Designing a nanobody against a putative pre-16S rRNA nuclease

The target is a putative pre-16S rRNA nuclease from unclassified Candidatus Saccharibacteria, possibly a single domain of it: MDAKQLLGLDVGLARTGVARASAVARQAEPLMTIETSKALGTLAELIEKQSIGIIVVGLPRNLQGEDTDQTRWVRKWVKEAKAAVEVPFYWQDEALTTVIARAGAVAHKKPRDVDALAAAIILQDFLDTPEAERVIC

The starting nanobody, numbered sequentially along its chain: QVQLVESGGGLVQAGGTLKLSCAASGSISSIYAMAWYRQAPGKQRELVASITRKGVTKYADSVKGRFTISKDNAENTLYLRMNSLKPEDTAVYYCKAFIFSSSGFRFYWGQGTQVTVSS

Here is the predicted structure of the unmutated complex.
Amino acid sequence: MDAKQLLGLDVGLARTGVARASAVARQAEPLMTIETSKALGTLAELIEKQSIGIIVVGLPRNLQGEDTDQTRWVRKWVKEAKAAVEVPFYWQDEALTTVIARAGAVAHKKPRDVDALAAAIILQDFLDTPEAERVIC
Amino acid sequence: QVQLVESGGGLVQAGGTLKLSCAASGSISSIYAMAWYRQAPGKQRELVASITRKGVTKYADSVKGRFTISKDNAENTLYLRMNSLKPEDTAVYYCKAFIFSSSGFRFYWGQGTQVTVSS
């Protein structure tokens, strides 16, 4: 009955990719790309309309697992997002996700929106990660 | 269904060489990317090297020139040849893959294999 859904986010300076998955089906699908400046309002609407119970955010560290300027910016954005909405947030490492997206491995199938596709890959990685190894924000 | 199994870890002296293997088995349609990660005690799991279906490789800076990732598409097996090993390479090494199967596109992790480098 309470099959909550998950959102995956690929947060960029200008654009944010959004993906969605059911906790039951455990298959991520691209949903949309939105302007990052409007993302919090869109998230609030999605949480209400689609019963979102978890938000997963890509963490764009370098290959050594170190924070970059982009990482620090995303962490600040998430801090603001957590103040604005009342669902748990999790980090998901993006190192392999970026390799997959650049190789075009999934884009050939569907969909044609690269940002939303990257978010779907991030979310799928989270779903396939054992719960004990997931990282809360 | 799909399973990744690592092997080849062990104890080796600094400066030594090890070759890790990761065999993928099960109902696999295609393997889109494979990677080695490692996790040392008290540290976060980090990407060591990756290889795409087309053979494009990437390496962490800490291992460039010492480690070589490769794959055998016929055997669905990933390798990591580790030369000039250092004590800081001591970690559990994990295989990770992005695989299309009857379950769709999914990420899979192996159970890990311990590499210990002594001085």

All structures and outcomes here are computed predictions, with no experiment to confirm them.

1. Problem: What happens when the binder's CDR3 changes phenylalanine 98 to tyrosine and phenylalanine 105 to valine? Solution: The mutant ranks far worse than the starting design, which remains the incumbent. Phe98 packs against the target's Ile100, while Phe105 only grazes its Gln27 and Gln124. The mutant has no reliable pose, so its contacts cannot show whether the added hydroxyl or the lost ring matters more.

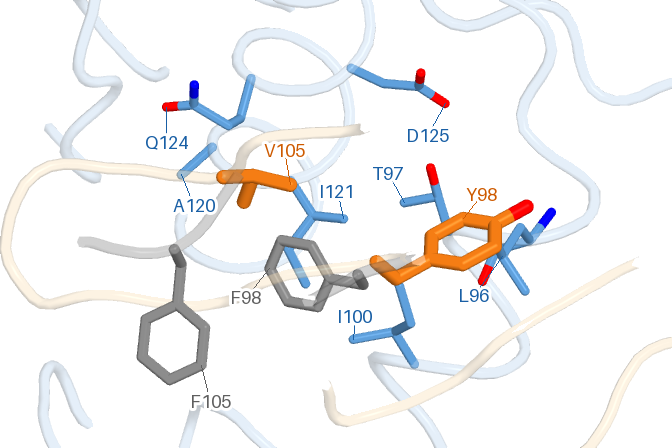
Phenylalanine 98 to tyrosine and phenylalanine 105 to valine, overlaid on the incumbent's pose near target Ile100 and Gln124, with old side chains gray, new ones orange and target residues blue. Throughout, dashed lines are the polar contacts of just the one model drawn; the text goes by what most predictions agree on, which may be fewer bonds.

2. Problem: How do lysine 96 to histidine and arginine 106 to asparagine, both in CDR3, fare? Solution: Predicted affinity falls sharply, and the incumbent stays. The binder's Lys96 lies against target Leu96 and forms a salt bridge with Asp125. Its Arg106 pairs with target Asp128 and hydrogen bonds to the backbone of Arg26. Shorter, largely neutral replacements probably cannot satisfy these aspartates, and no dependable pose emerges.

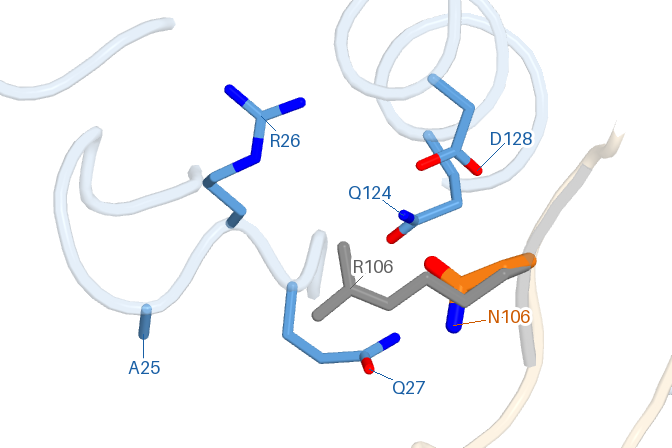
Arginine 106 to asparagine, overlaid on the incumbent's pose beside target Arg26 and Asp128.

3. Problem: What about lysine 58 to asparagine in CDR2, with phenylalanine 107 to leucine in CDR3? Solution: This pair ranks far lower and is dropped. Binder Phe107 nestles among the target's helical residues Leu96, Ile100, Ile121, Gln124, Asp125 and Asp128. Binder Lys58 sits near a like charge, target Arg102. Losing that charge should be harmless, so the smaller Leu107 is the likelier culprit, though the mutant's placement is too uncertain to tell.

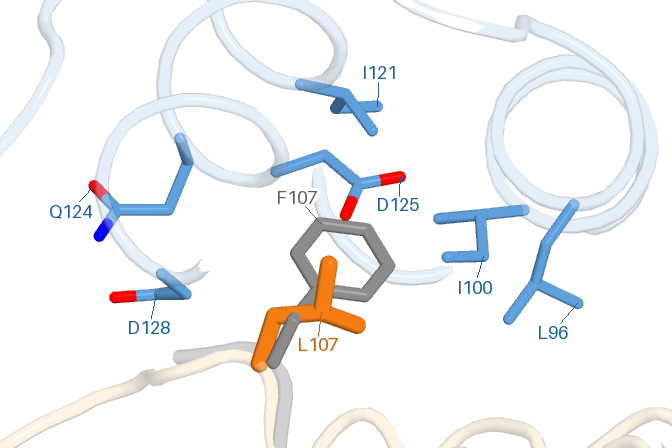
Phenylalanine 107 to leucine, overlaid on the incumbent's pose among target Leu96, Ile100 and Ile121.

4. Problem: How does CDR2 respond to arginine 53 to serine and lysine 58 to alanine? Solution: Computed binding goes up, making this the new incumbent. Binder position 53 has no consistent contact before or after. Ala58 lightly touches the target's Leu63 and Val99, and no longer presents a positive charge to its Arg102. Relief of that repulsion is a plausible reason, although the substitutions are not tested separately.

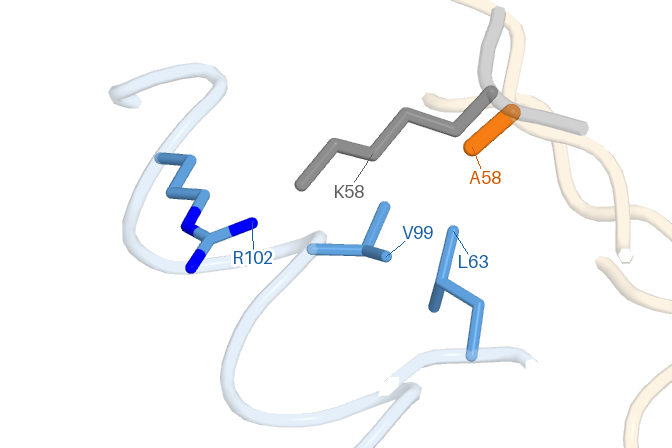
Lysine 58 to alanine, with target Leu63, Val99 and Arg102.

5. Problem: What follows from serine 30 to arginine in CDR1 and phenylalanine 105 to asparagine in CDR3? Solution: The mutant ranks higher, and both substitutions carry forward. In the previous incumbent, binder Phe105 rests against target Lys109, whereas Asn105 makes a backbone hydrogen bond to target Gln27. Neither residue at binder position 30 holds a steady contact here. CDR3 may now sit more comfortably against the Gln27 loop, but the credit cannot be divided.

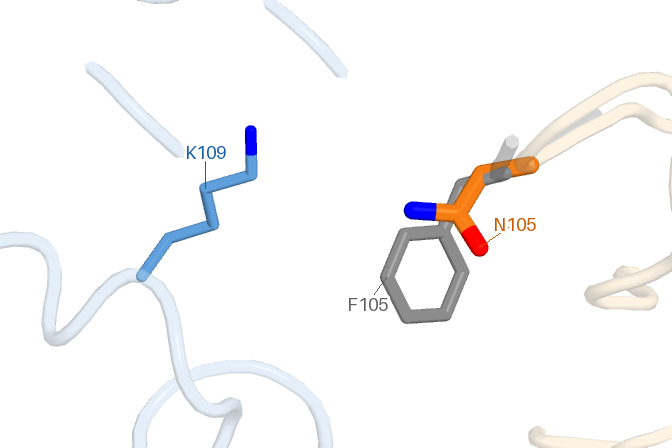
Phenylalanine 105 to asparagine, near target Lys109.

6. Problem: What is the effect of arginine 30 to lysine in CDR1, plus arginine 106 to leucine in CDR3? Solution: Predicted affinity is much lower, so neither is kept. No trustworthy pose is found. The binder's position 30 keeps its charge and has no regular partner to lose. Leu106, however, offers only hydrocarbon where arginine engages target Asp128 and the Arg26 backbone, which probably explains the fall.

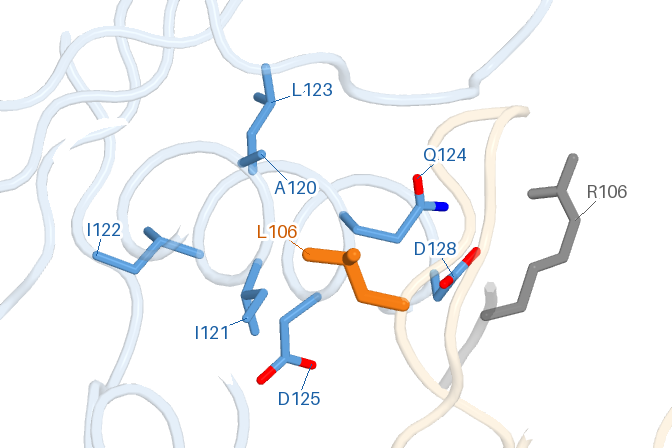
Arginine 106 to leucine, overlaid on the incumbent's pose near target Gln124, Asp125 and Asp128.

7. Problem: Where do serine 50 to alanine and lysine 54 to valine, both in CDR2, leave the design? Solution: It ranks better and becomes the incumbent. Binder Ala50 brushes target Leu96 just as serine does. Val54 grazes target Ala103, where lysine has no lasting contact, and the binder's framework Asp61 loses a hydrogen bond to target Gln64. Less polar side chains may suit this greasy helix, but such faint contacts do not really explain the gain.

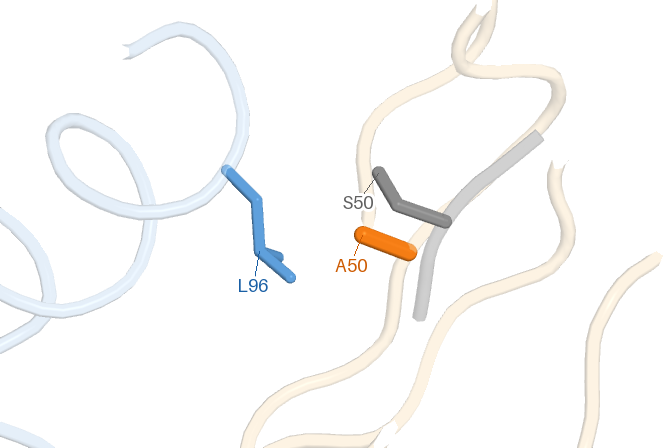
Serine 50 to alanine, beside target Leu96.

8. Problem: What if CDR3 takes phenylalanine 98 to glutamate and phenylalanine 107 to leucine? Solution: Computed binding goes down steeply, and the incumbent stands. Both binder rings press on target Ile100, with Phe98 also reaching target Val106. The mutant cannot be placed with confidence. A carboxylate is a poor match for these hydrophobic partners and leucine fills less space, so either substitution could be responsible.

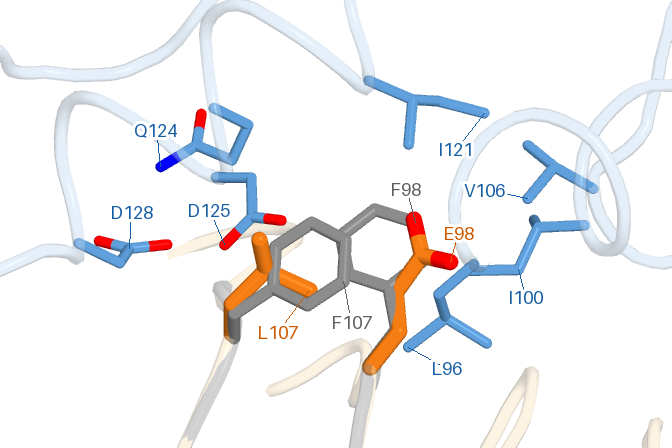
Phenylalanine 98 to glutamate and phenylalanine 107 to leucine, overlaid on the incumbent's pose around target Ile100, Val106 and Ile121.

9. Problem: What do isoleucine 99 to valine and serine 101 to aspartate do in CDR3? Solution: The mutant ranks about level with the incumbent and is not adopted. Neither binder position steadily touches the target in either form, which may be why a lost methyl group and an added charge matter so little. Binder Ala58 gains packing against target Val99, without evident benefit.

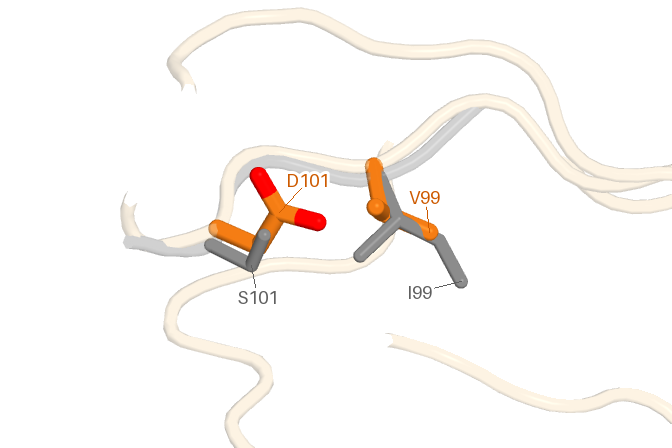
Isoleucine 99 to valine and serine 101 to aspartate, with no target residue close enough to draw.

10. Problem: How about tyrosine 32 to phenylalanine in CDR1 and phenylalanine 98 to tyrosine in CDR3? Solution: Predicted affinity is essentially unchanged, leaving the incumbent in place. Both binder positions lose their packing on target Val106, but Tyr98 still covers Ile100. Possibly in compensation, binder Arg45 gains a salt bridge to target Glu133 and binder Phe107 packs on target Leu96. Tyr98 is tolerated here, so the hydroxyl alone may not account for mutant 1.

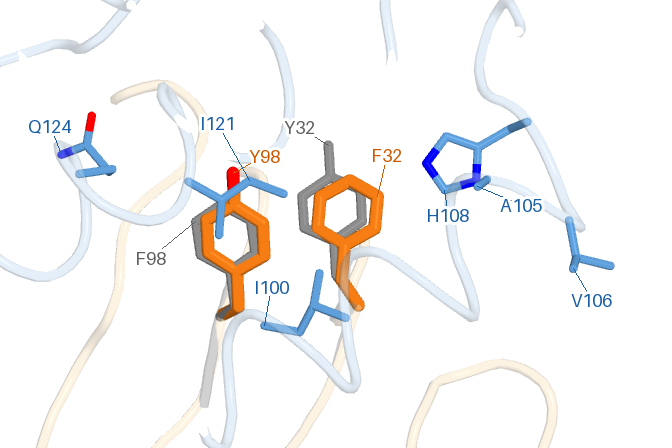
Tyrosine 32 to phenylalanine and phenylalanine 98 to tyrosine, near target Ile100 and Val106.

11. Problem: What comes of threonine 52 to valine in CDR2 and phenylalanine 107 to glycine in CDR3? Solution: The mutant ranks far worse and is set aside. Its pose is unreliable. Binder Thr52 leans on target Ala103, a contact that the similarly shaped valine could plausibly keep. Glycine removes the whole ring that packs against target Ile100, Ile121 and Gln124, making it the stronger suspect.

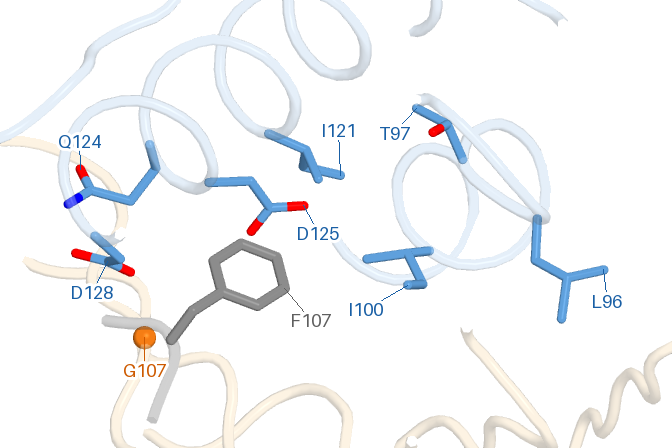
Phenylalanine 107 to glycine, among target Ile100, Ile121 and Gln124.

12. Problem: How does the binder fare with serine 53 to arginine in CDR2 and arginine 106 to threonine in CDR3? Solution: Predicted affinity falls a long way, and the incumbent holds. Binder Ser53 only skims target Ala105, and earlier designs bind in a defined pose with arginine there. This mutant has no convincing pose, probably because threonine lacks the length and charge to link target Asp128 with the Ala25 and Arg26 backbone.

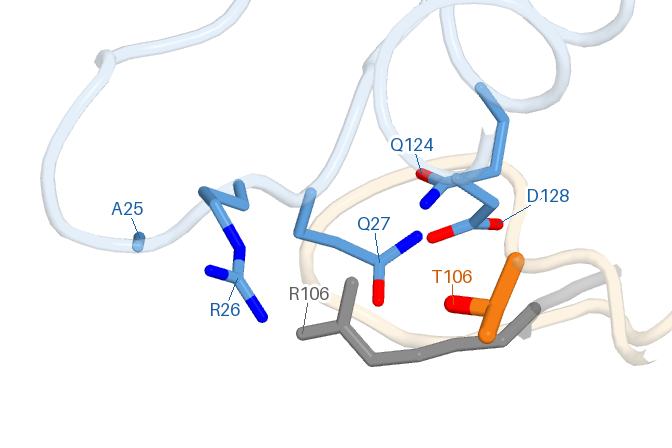
Arginine 106 to threonine, overlaid on the incumbent's pose near target Ala25, Arg26 and Asp128.

13. Problem: What results from tyrosine 32 to methionine in CDR1, with arginine 106 to asparagine in CDR3? Solution: It ranks far lower and is discarded. Binder Met32 loses touch with target Val106. Asn106 packs on target Gln124 and makes a backbone hydrogen bond to Asp128, but the salt bridge and the bonds to the Ala25 and Arg26 backbone disappear. New contacts elsewhere, including a hydrogen bond from binder Tyr37 to target Asp93, apparently cannot compensate.

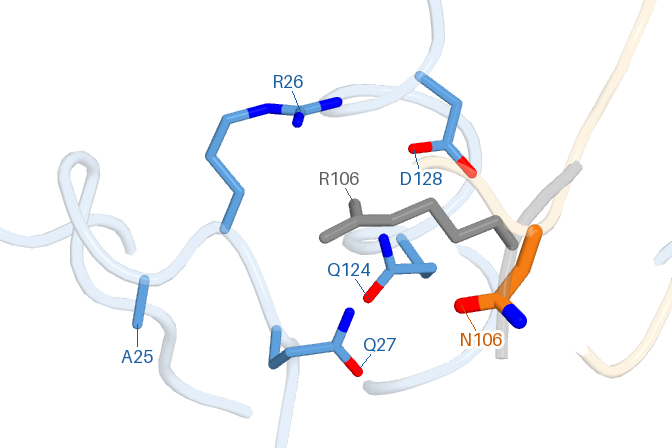
Arginine 106 to asparagine, with target Arg26, Gln124 and Asp128.

14. Problem: What about serine 53 to lysine in CDR2 and arginine 106 to tyrosine in CDR3? Solution: Computed binding goes down heavily, so the incumbent remains. Binder Lys53 finds no steady partner. Tyr106 behaves much like asparagine, resting on target Gln124 with a backbone hydrogen bond to Asp128. Even with binder Arg45 now bridging to target Glu133, bulk seems no substitute for the charge and hydrogen bond donors of Arg106.

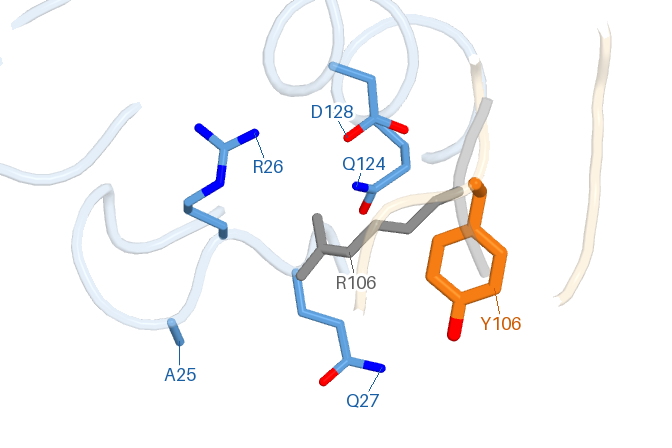
Serine 53 lies outside this close-up of arginine 106 to tyrosine, with target Gln124 and Asp128.

15. Problem: And if arginine 106 to tyrosine comes with alanine 33 to serine in CDR1? Solution: Predicted affinity is again far lower, and both are dropped. Binder Ala33 packs against target Ile100, where a hydroxyl may be unwelcome. Without a credible pose, that cost cannot be separated from the loss of the salt bridge to target Asp128.

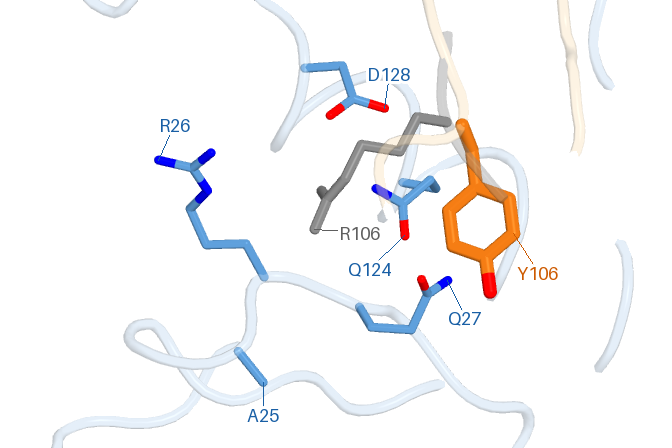
Arginine 106 to tyrosine, overlaid on the incumbent's pose near target Arg26 and Asp128.

16. Problem: How do phenylalanine 98 to leucine and asparagine 105 to tryptophan play out in CDR3? Solution: The mutant ranks worse and is not kept. Binder Leu98 merely brushes target Ile100 and no longer packs on Val106. Trp105 retains the backbone hydrogen bond to target Gln27, so that bond does not require asparagine. Binder Ala50 and Ala58 gain packing on target Val99, yet the thinner contact at position 98 may outweigh this.

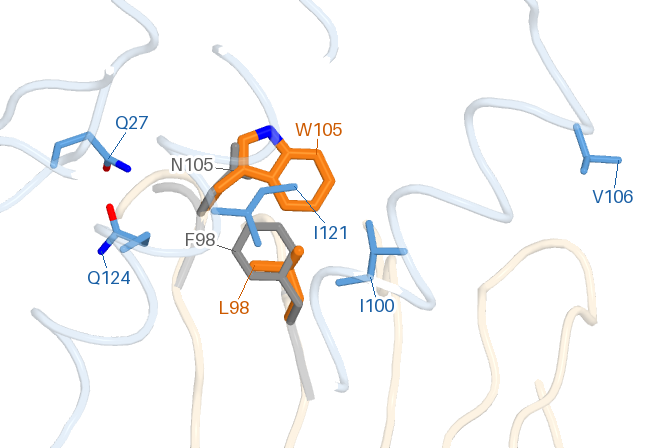
Phenylalanine 98 to leucine and asparagine 105 to tryptophan, with target Gln27, Ile100 and Val106.

The best design overall is mutant 7, which ranks far better than the start and has a confidently predicted interface. It carries Arg30, Ala50, Ser53, Val54, Ala58 and Asn105, and in its final model Arg30 hydrogen bonds to the backbone of target Ala105.

Final sequence: QVQLVESGGGLVQAGGTLKLSCAASGSISRIYAMAWYRQAPGKQRELVAAITSVGVTAYADSVKGRFTISKDNAENTLYLRMNSLKPEDTAVYYCKAFIFSSSGNRFYWGQGTQVTVSS

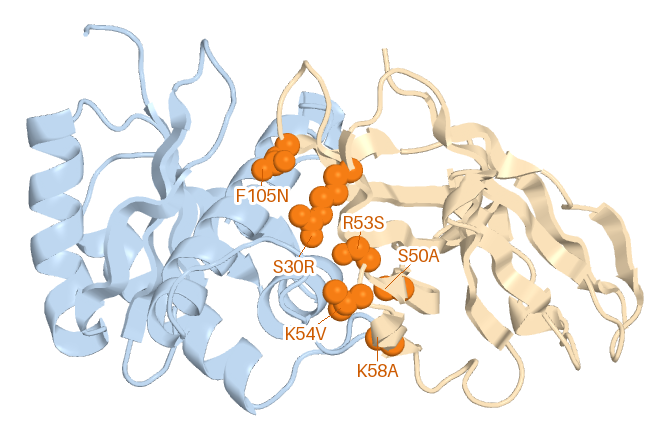
The final complex, with the target pale blue, the binder pale orange and side chains that differ from the start as orange spheres.

The predictions favor a binder that covers the target's hydrophobic Leu96, Ile100 and Ile121 while pairing with its Asp125 and Asp128. CDR3 carries much of this, through phenylalanine at 107, an aromatic ring at 98, lysine at 96 and arginine at 106. Every mutant replacing Arg106 or Phe107 ranks far worse, although each includes a second substitution, and the case for Lys96 rests mainly on its salt bridge.

Around that core, the models favor keeping the binder's small Ala33 and Ala35 against the target's Ile100 and Leu96, with uncharged CDR2 residues along the same helix and the backbone of position 105 bonded to target Gln27. They argue against positive charge near target Arg102, a carboxylate facing Ile100, shrinking the rings at binder positions 98 and 107, and leaving target Asp128 without its arginine.